# Mutational analysis of a minibinder against a Bacillus glycosyltransferase

The target is a glycosyltransferase family 2 protein from Bacillus, possibly a single domain of it. The binding site consists mainly of strands and loops toward the C-terminus, with a helix at one side.

Target sequence: TEIKEKIIMKPFLSACLIVKNEEEMLGKCLESLRRVIEEIIVVDTGSTDSTKEIARQFTDKVYDFEWMNDFSEARNFAASKANGEWIIAIDADECVDPDNFKEAIKEIKFHQNKFNMYLVEITSFSGALGENTTVNQMPRIYVNDGTICYKRAIHEQLEAVEGGLRVSLSSLKVYHYGYLSNVVVKQDKKS

Starting minibinder, 93 residues: LSKLSSKYQEDAQKLGNIEVSVVLENGKLSIFIKPLEKPKKGKHNPVTPRIADRKIKLNKEPYTLTIFLTVVSEDENGKIHTYELEVTFPLEQ

Modelled complex:
Amino acid sequence: TEIKEKIIMKPFLSACLIVKNEEEMLGKCLESLRRVIEEIIVVDTGSTDSTKEIARQFTDKVYDFEWMNDFSEARNFAASKANGEWIIAIDADECVDPDNFKEAIKEIKFHQNKFNMYLVEITSFSGALGENTTVNQMPRIYVNDGTICYKRAIHEQLEAVEGGLRVSLSSLKVYHYGYLSNVVVKQDKKS
Amino acid sequence: LSKLSSKYQEDAQKLGNIEVSVVLENGKLSIFIKPLEKPKKGKHNPVTPRIADRKIKLNKEPYTLTIFLTVVSEDENGKIHTYELEVTFPLEQ
Repeated sequence: TEIKEKIIMKPFLSACLIVKNEEEMLGKCLESLRRVIEEIIVVDTGSTDSTKEIARQFTDKVYDFEWMNDFSEARNFAASKANGEWIIAIDADECVDPDNFKEAIKEIKFHQNKFNMYLVEITSFSGALGENTTVNQMPRIYVNDGTICYKRAIHEQLEAVEGGLRVSLSSLKVYHYGYLSNVVVKQDKKS
Repeated sequence: LSKLSSKYQEDAQKLGNIEVSVVLENGKLSIFIKPLEKPKKGKHNPVTPRIADRKIKLNKEPYTLTIFLTVVSEDENGKIHTYELEVTFPLEQ
């Protein structure tokens, strides 16, 4: 047992989520991740519904964070709990395809330290029946070595605080469903 | 895009306190943003660049790929600079 304790298996990629009142989608989000991600960090910023209970079905790493009107602080707090060599930021109303995600992880491993950030393709569904789509590429994957963190309280952005940015486009596709539940979102927080 | 596009174009452009390169190699797009000013004897960049927006357009006549980037940086006086770049690569059939 004592010899085994010196073998530390660091995760390669940690998923970091900040959440508030996402009981309808969080389970689907985390289910899409559980078979491809070794470490999931969930930071709750003040849920009053079943969000935290749902999160605990998928990970022991569920933390409370006092909301102070600063998205960057919450995201950096989540990152501070991550042990992975890389971090992916995923929102509670998003899902991934596990086979696609496995290929994206292989890409990151293949390139090693050539890049320190990856853009991911996010497809957002909207319209009354989900008939409209919008595709954007957003920075979501970054090295967990202290050189990149979120800045700005509003419109938080990933910035390199040491060195430069070395960015590639990932083959990862993320599906965003948040616009389909606009009524629920409007009841919680507006404008 | 096409894997047969082996055309490689490295457009290193100095934009105030940063240098930006956009590379297309074997169908893979890469973006490099390098601060040009050395940090003071401290350890951190005072403020670093970020990618604020990007759009990718495939053109058919001529067959090209155009990348639109919005890059933001902060200078030593704390002023925010926004740069919009348009880079076009030829594609092979």

The structures and outcomes described here are all computed, not measured.

In the starting complex, binder I31 and I33 pair through backbone hydrogen bonds with target strand residues V167 and L165. Binder N45 meets the target loop from V161 to G163, and another binder strand presents T48, R50, I51 and R54. Each variant is built from, and compared with, the best design so far.

## 1. I31L and I33Y

Modelled with the target, the I31L/I33Y variant appears to be a weaker binder. Both isoleucines belong to the binder's pairing strand, and I33 also rests against target L165. The variant cannot be placed reliably. Altered side-chain shapes may disturb the pairing, but the two effects are not separated.

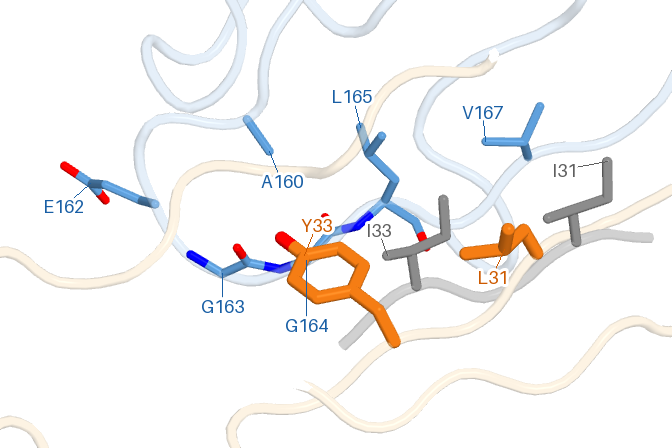
I31L and I33Y overlaid on the earlier pose near target L165 and V167, with old side chains gray, new ones orange and target residues blue. Dashes in these pictures mark polar contacts in a single prediction; the discussion ignores those that don't recur across predictions.

## 2. A12S and T48L

With A12S and T48L, the binder's predicted grip loosens greatly. Binder A12 has no persistent target contact, whereas T48 lies against target V161. No dependable complex emerges. Leucine may be too large for the threonine's place, although A12S could also contribute.

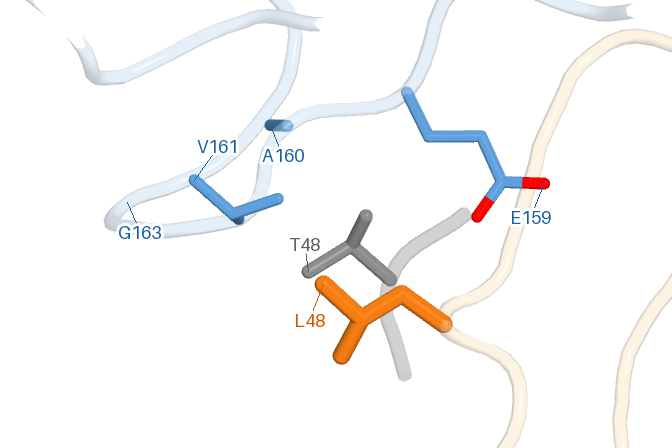
T48L beside target E159, A160 and V161.

## 3. I33R and P35S

Predicted affinity for the I33R/P35S variant falls sharply. Binder I33 originally covers target L165, and P35 sits against target G163 and G164; the variant's placement is uncertain. A charge beside leucine and the loss of proline's rigid ring are both plausible costs.

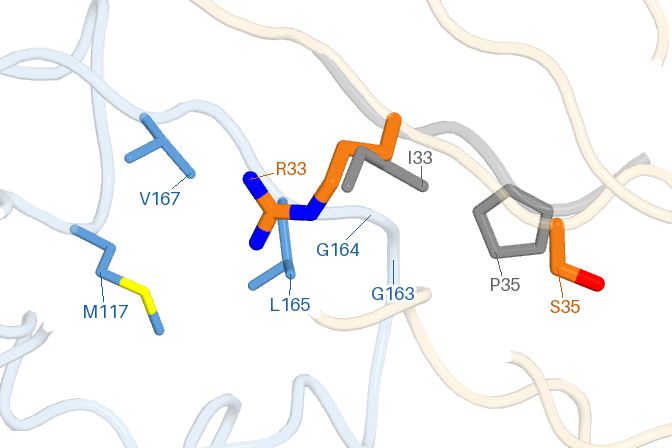
I33R and P35S overlaid on the earlier pose near target G163, G164 and L165.

## 4. V47D and R54T

The V47D/R54T variant is expected to bind less tightly than the best design so far. Binder V47 has no lasting contact with the target, while R54 leans on target L119 and Q137. The new complex is poorly defined, and the loss cannot be assigned to either mutation.

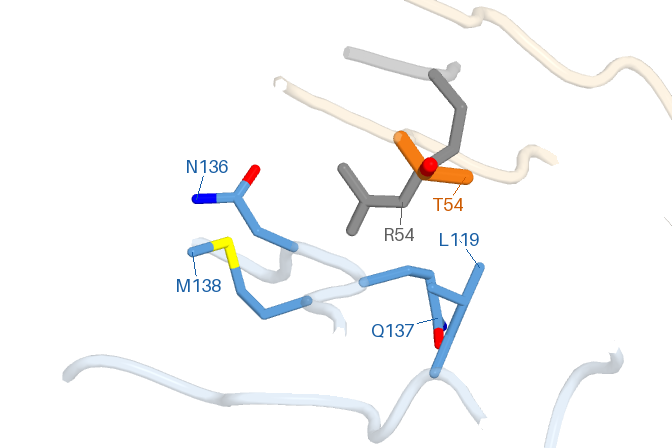
R54T near target L119 and Q137.

## 5. H44K

The model estimates that H44K leaves binding about the same. The binder's histidine only grazes target V161 and E162, and lysine finds no regular partner, suggesting a peripheral position. Binder R54 gains contact with target M138 without evident benefit. The starting design is retained.

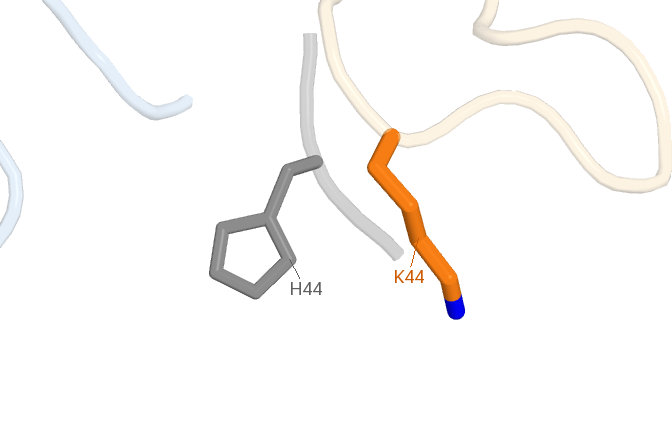
H44K, with the old binder overlaid on the new pose and no target residue near enough to draw.

## 6. I33F and N45G

The modelled I33F/N45G variant appears to be a much weaker binder. Binder N45 originally nestles against target V161 and E162 and hydrogen-bonds to the backbones of V161 and G163. The variant has no clear binding mode. Glycine may slacken this binder loop, and phenylalanine may crowd target L165.

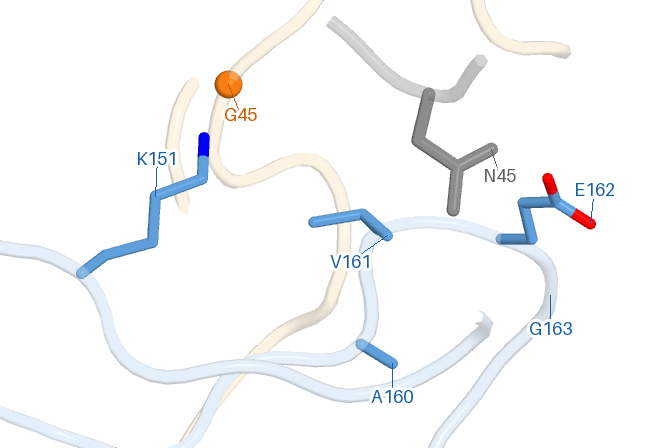
N45G overlaid on the earlier pose near target V161, E162 and G163.

## 7. R50K

The mutation R50K greatly loosens the binder's computed hold. Binder R50 forms a salt bridge with target E159 and lies along Q157 and the similarly charged R152. Lysine keeps the charge but yields no trustworthy placement, suggesting that arginine's reach or its flat, hydrogen-bonding guanidinium group matters.

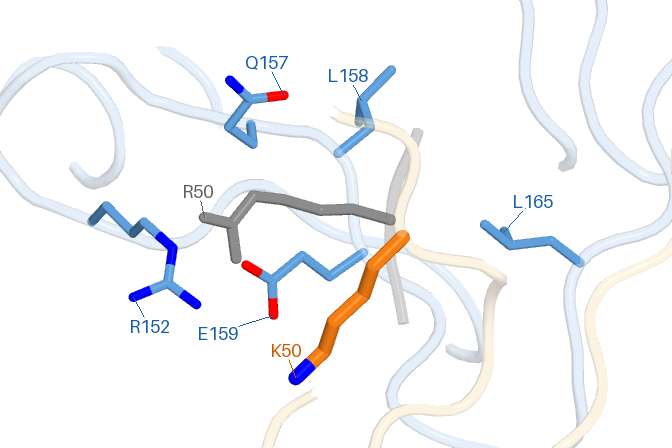
R50K overlaid on the earlier pose near target R152, Q157 and E159.

## 8. N45F

Predicted affinity for the N45F variant drops steeply. Phenylalanine is bulky and lacks the amide with which asparagine can bond to the backbone of the target loop around G163. The new contacts are unresolved, but this single mutation points to a need for a compact polar side chain.

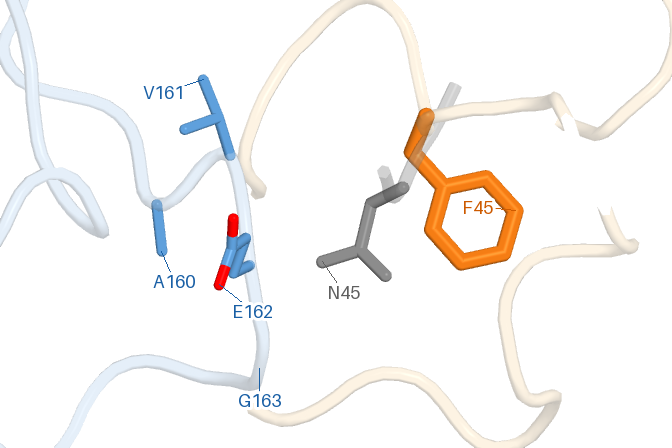
N45F overlaid on the earlier pose beside target A160 through G163.

## 9. N45D and R50I

The N45D/R50I variant is predicted to bind far less tightly. Aspartate would bring negative charge near target E162, and isoleucine cannot preserve the salt bridge to target E159. Either could explain why the model no longer settles on a complex.

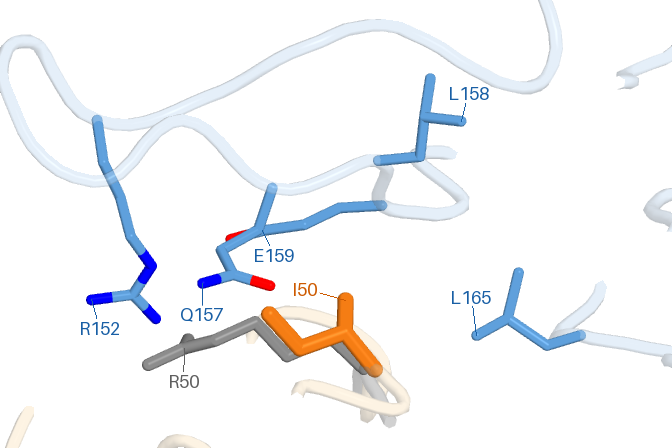
R50I near target R152, Q157 and E159.

## 10. K43H

According to the model, K43H greatly diminishes binding. Binder K43 occupies a loop and makes no sustained target contact, yet the variant cannot be positioned with confidence. The contacts do not explain this result, and the starting design remains the best so far.

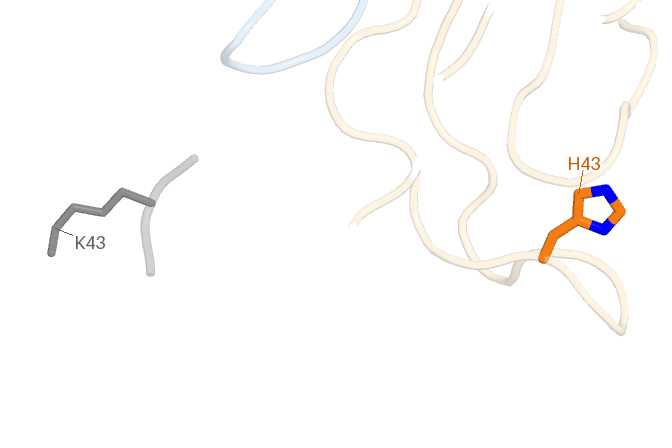
K43H overlaid on the earlier pose, with no target residue near enough to draw.

## 11. K28R

In the modelled complex, the K28R variant appears to be a stronger binder. Binder K28 touches only the target helix residue H111. Arginine also reaches target F115, forms a salt bridge with E107, and hydrogen-bonds to H111, S168 and the backbone of L169. This broader engagement probably explains the gain, and K28R is carried forward.

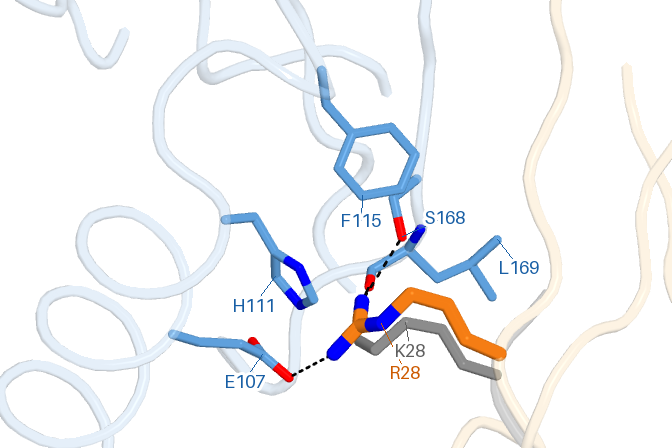
K28R among target E107, H111, F115, S168 and L169.

## 12. P35L

Adding P35L slackens the predicted grip severely. In the best design so far, binder P35 rests on target G163, whereas the leucine variant has no dependable placement. Glycine lets a partner approach the backbone closely, which may suit a compact, rigid proline better than leucine.

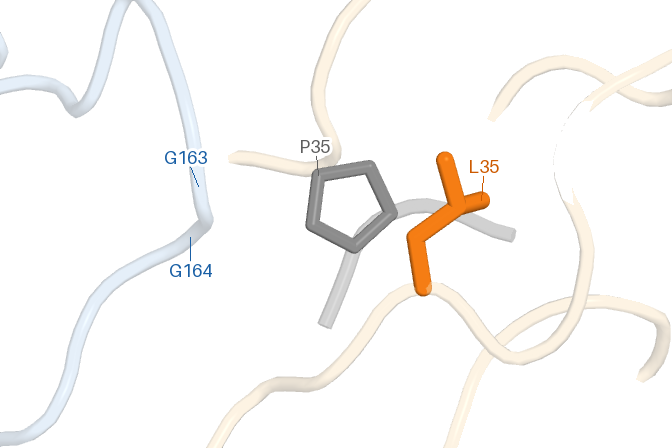
P35L beside target G163 and G164.

## 13. I33Y

Computed affinity for the I33Y variant goes down sharply. Binder I33 both pairs with and packs against target L165, and the arrangement with tyrosine is uncertain. Tested alone here, the mutation suggests that an aromatic ring fits this aliphatic contact poorly, consistent with variants 1 and 6.

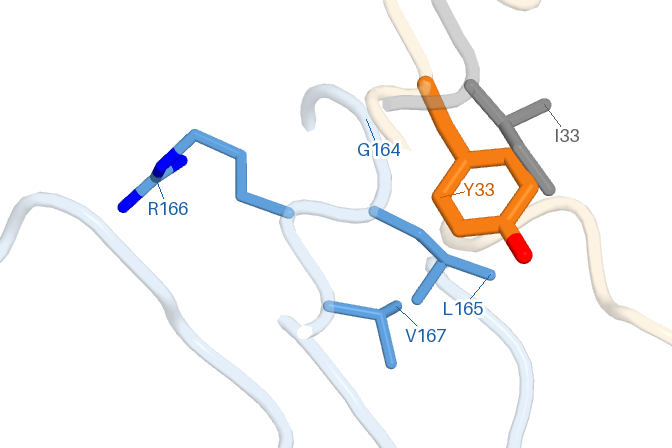
I33Y overlaid on the earlier pose near target L165, R166 and V167.

## 14. R28M and R54V

The R28M/R54V variant is expected to bind far more tightly than the best design so far. Binder M28 gives up arginine's salt bridge and hydrogen bonds but stays against target H111 and F115. Binder V54 keeps contact with target L119 and Q137, losing M138 and a hydrogen bond to the Q137 backbone. Nearby, new hydrogen bonds join the binder L29 backbone to target S168, and binder K55 to target N136.

Nonpolar side chains may suit these partly hydrophobic surfaces and let their neighbours settle. Neither mutation can be credited alone, and both are carried forward.

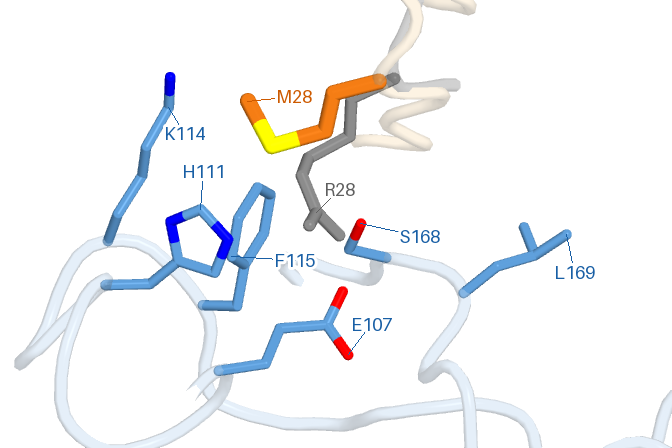
R28M among target E107, H111 and F115.

## 15. K34E and V72E

The model estimates that K34E and V72E together boost binding. Binder residue 34 only brushes target G164 before and after, and residue 72 has no consistent target contact in either form. Elsewhere, binder T48 gains contact with target A160, and binder P49 with target L165. The mutated residues' own contacts do not explain the gain, which may be indirect. Both mutations are kept.

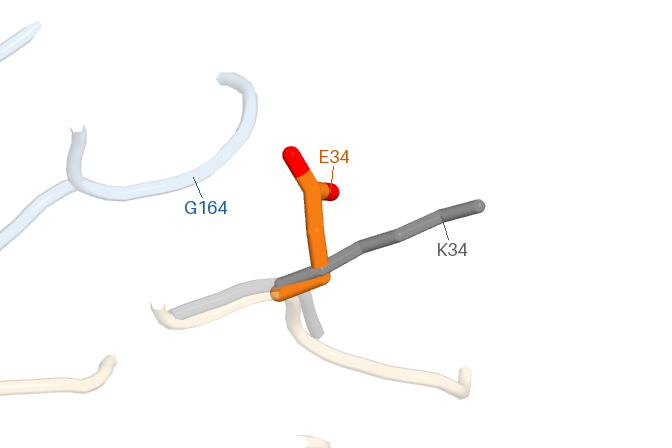
K34E near target G164.

## The final design and what the target favors

Variant 15 is the best overall. It differs from the start by K28M, K34E, R54V and V72E, is predicted to bind far better, and has a confidently modelled interface.

Final sequence: LSKLSSKYQEDAQKLGNIEVSVVLENGMLSIFIEPLEKPKKGKHNPVTPRIADVKIKLNKEPYTLTIFLTVESEDENGKIHTYELEVTFPLEQ

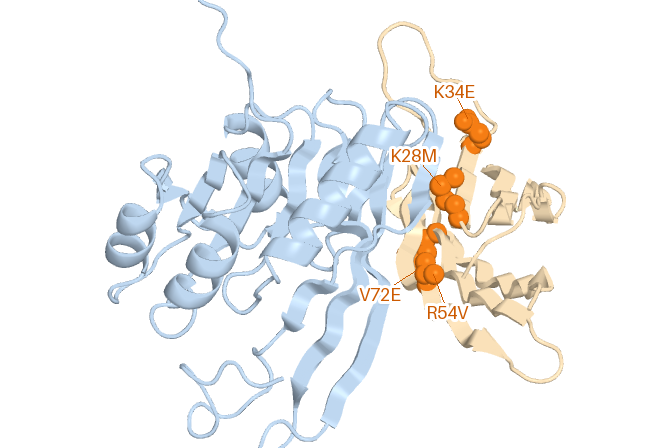
The final complex, with the target pale blue, the binder pale orange and side chains that differ from the start as orange spheres.

The predictions favor a binder strand that pairs with target L165 and V167, with isoleucine at binder position 33 and proline at 35 against target G163. Along target E159 to G163, they favor asparagine at binder position 45 for backbone hydrogen bonds, arginine at 50 for the salt bridge, and probably a small residue such as threonine at 48.

On the flanks, the preferred combination is nonpolar: methionine at binder position 28 against target H111 and F115, with valine at 54 against target L119. Glutamates at binder positions 34 and 72 are favored as a pair, for unclear reasons.

The predictions argue against aromatic or charged side chains at binder position 33, leucine at 35, a bulky ring or loss of the amide at 45, and even lysine at 50. Histidine at 43 is also disfavored, so a position without direct target contact is not necessarily free to vary.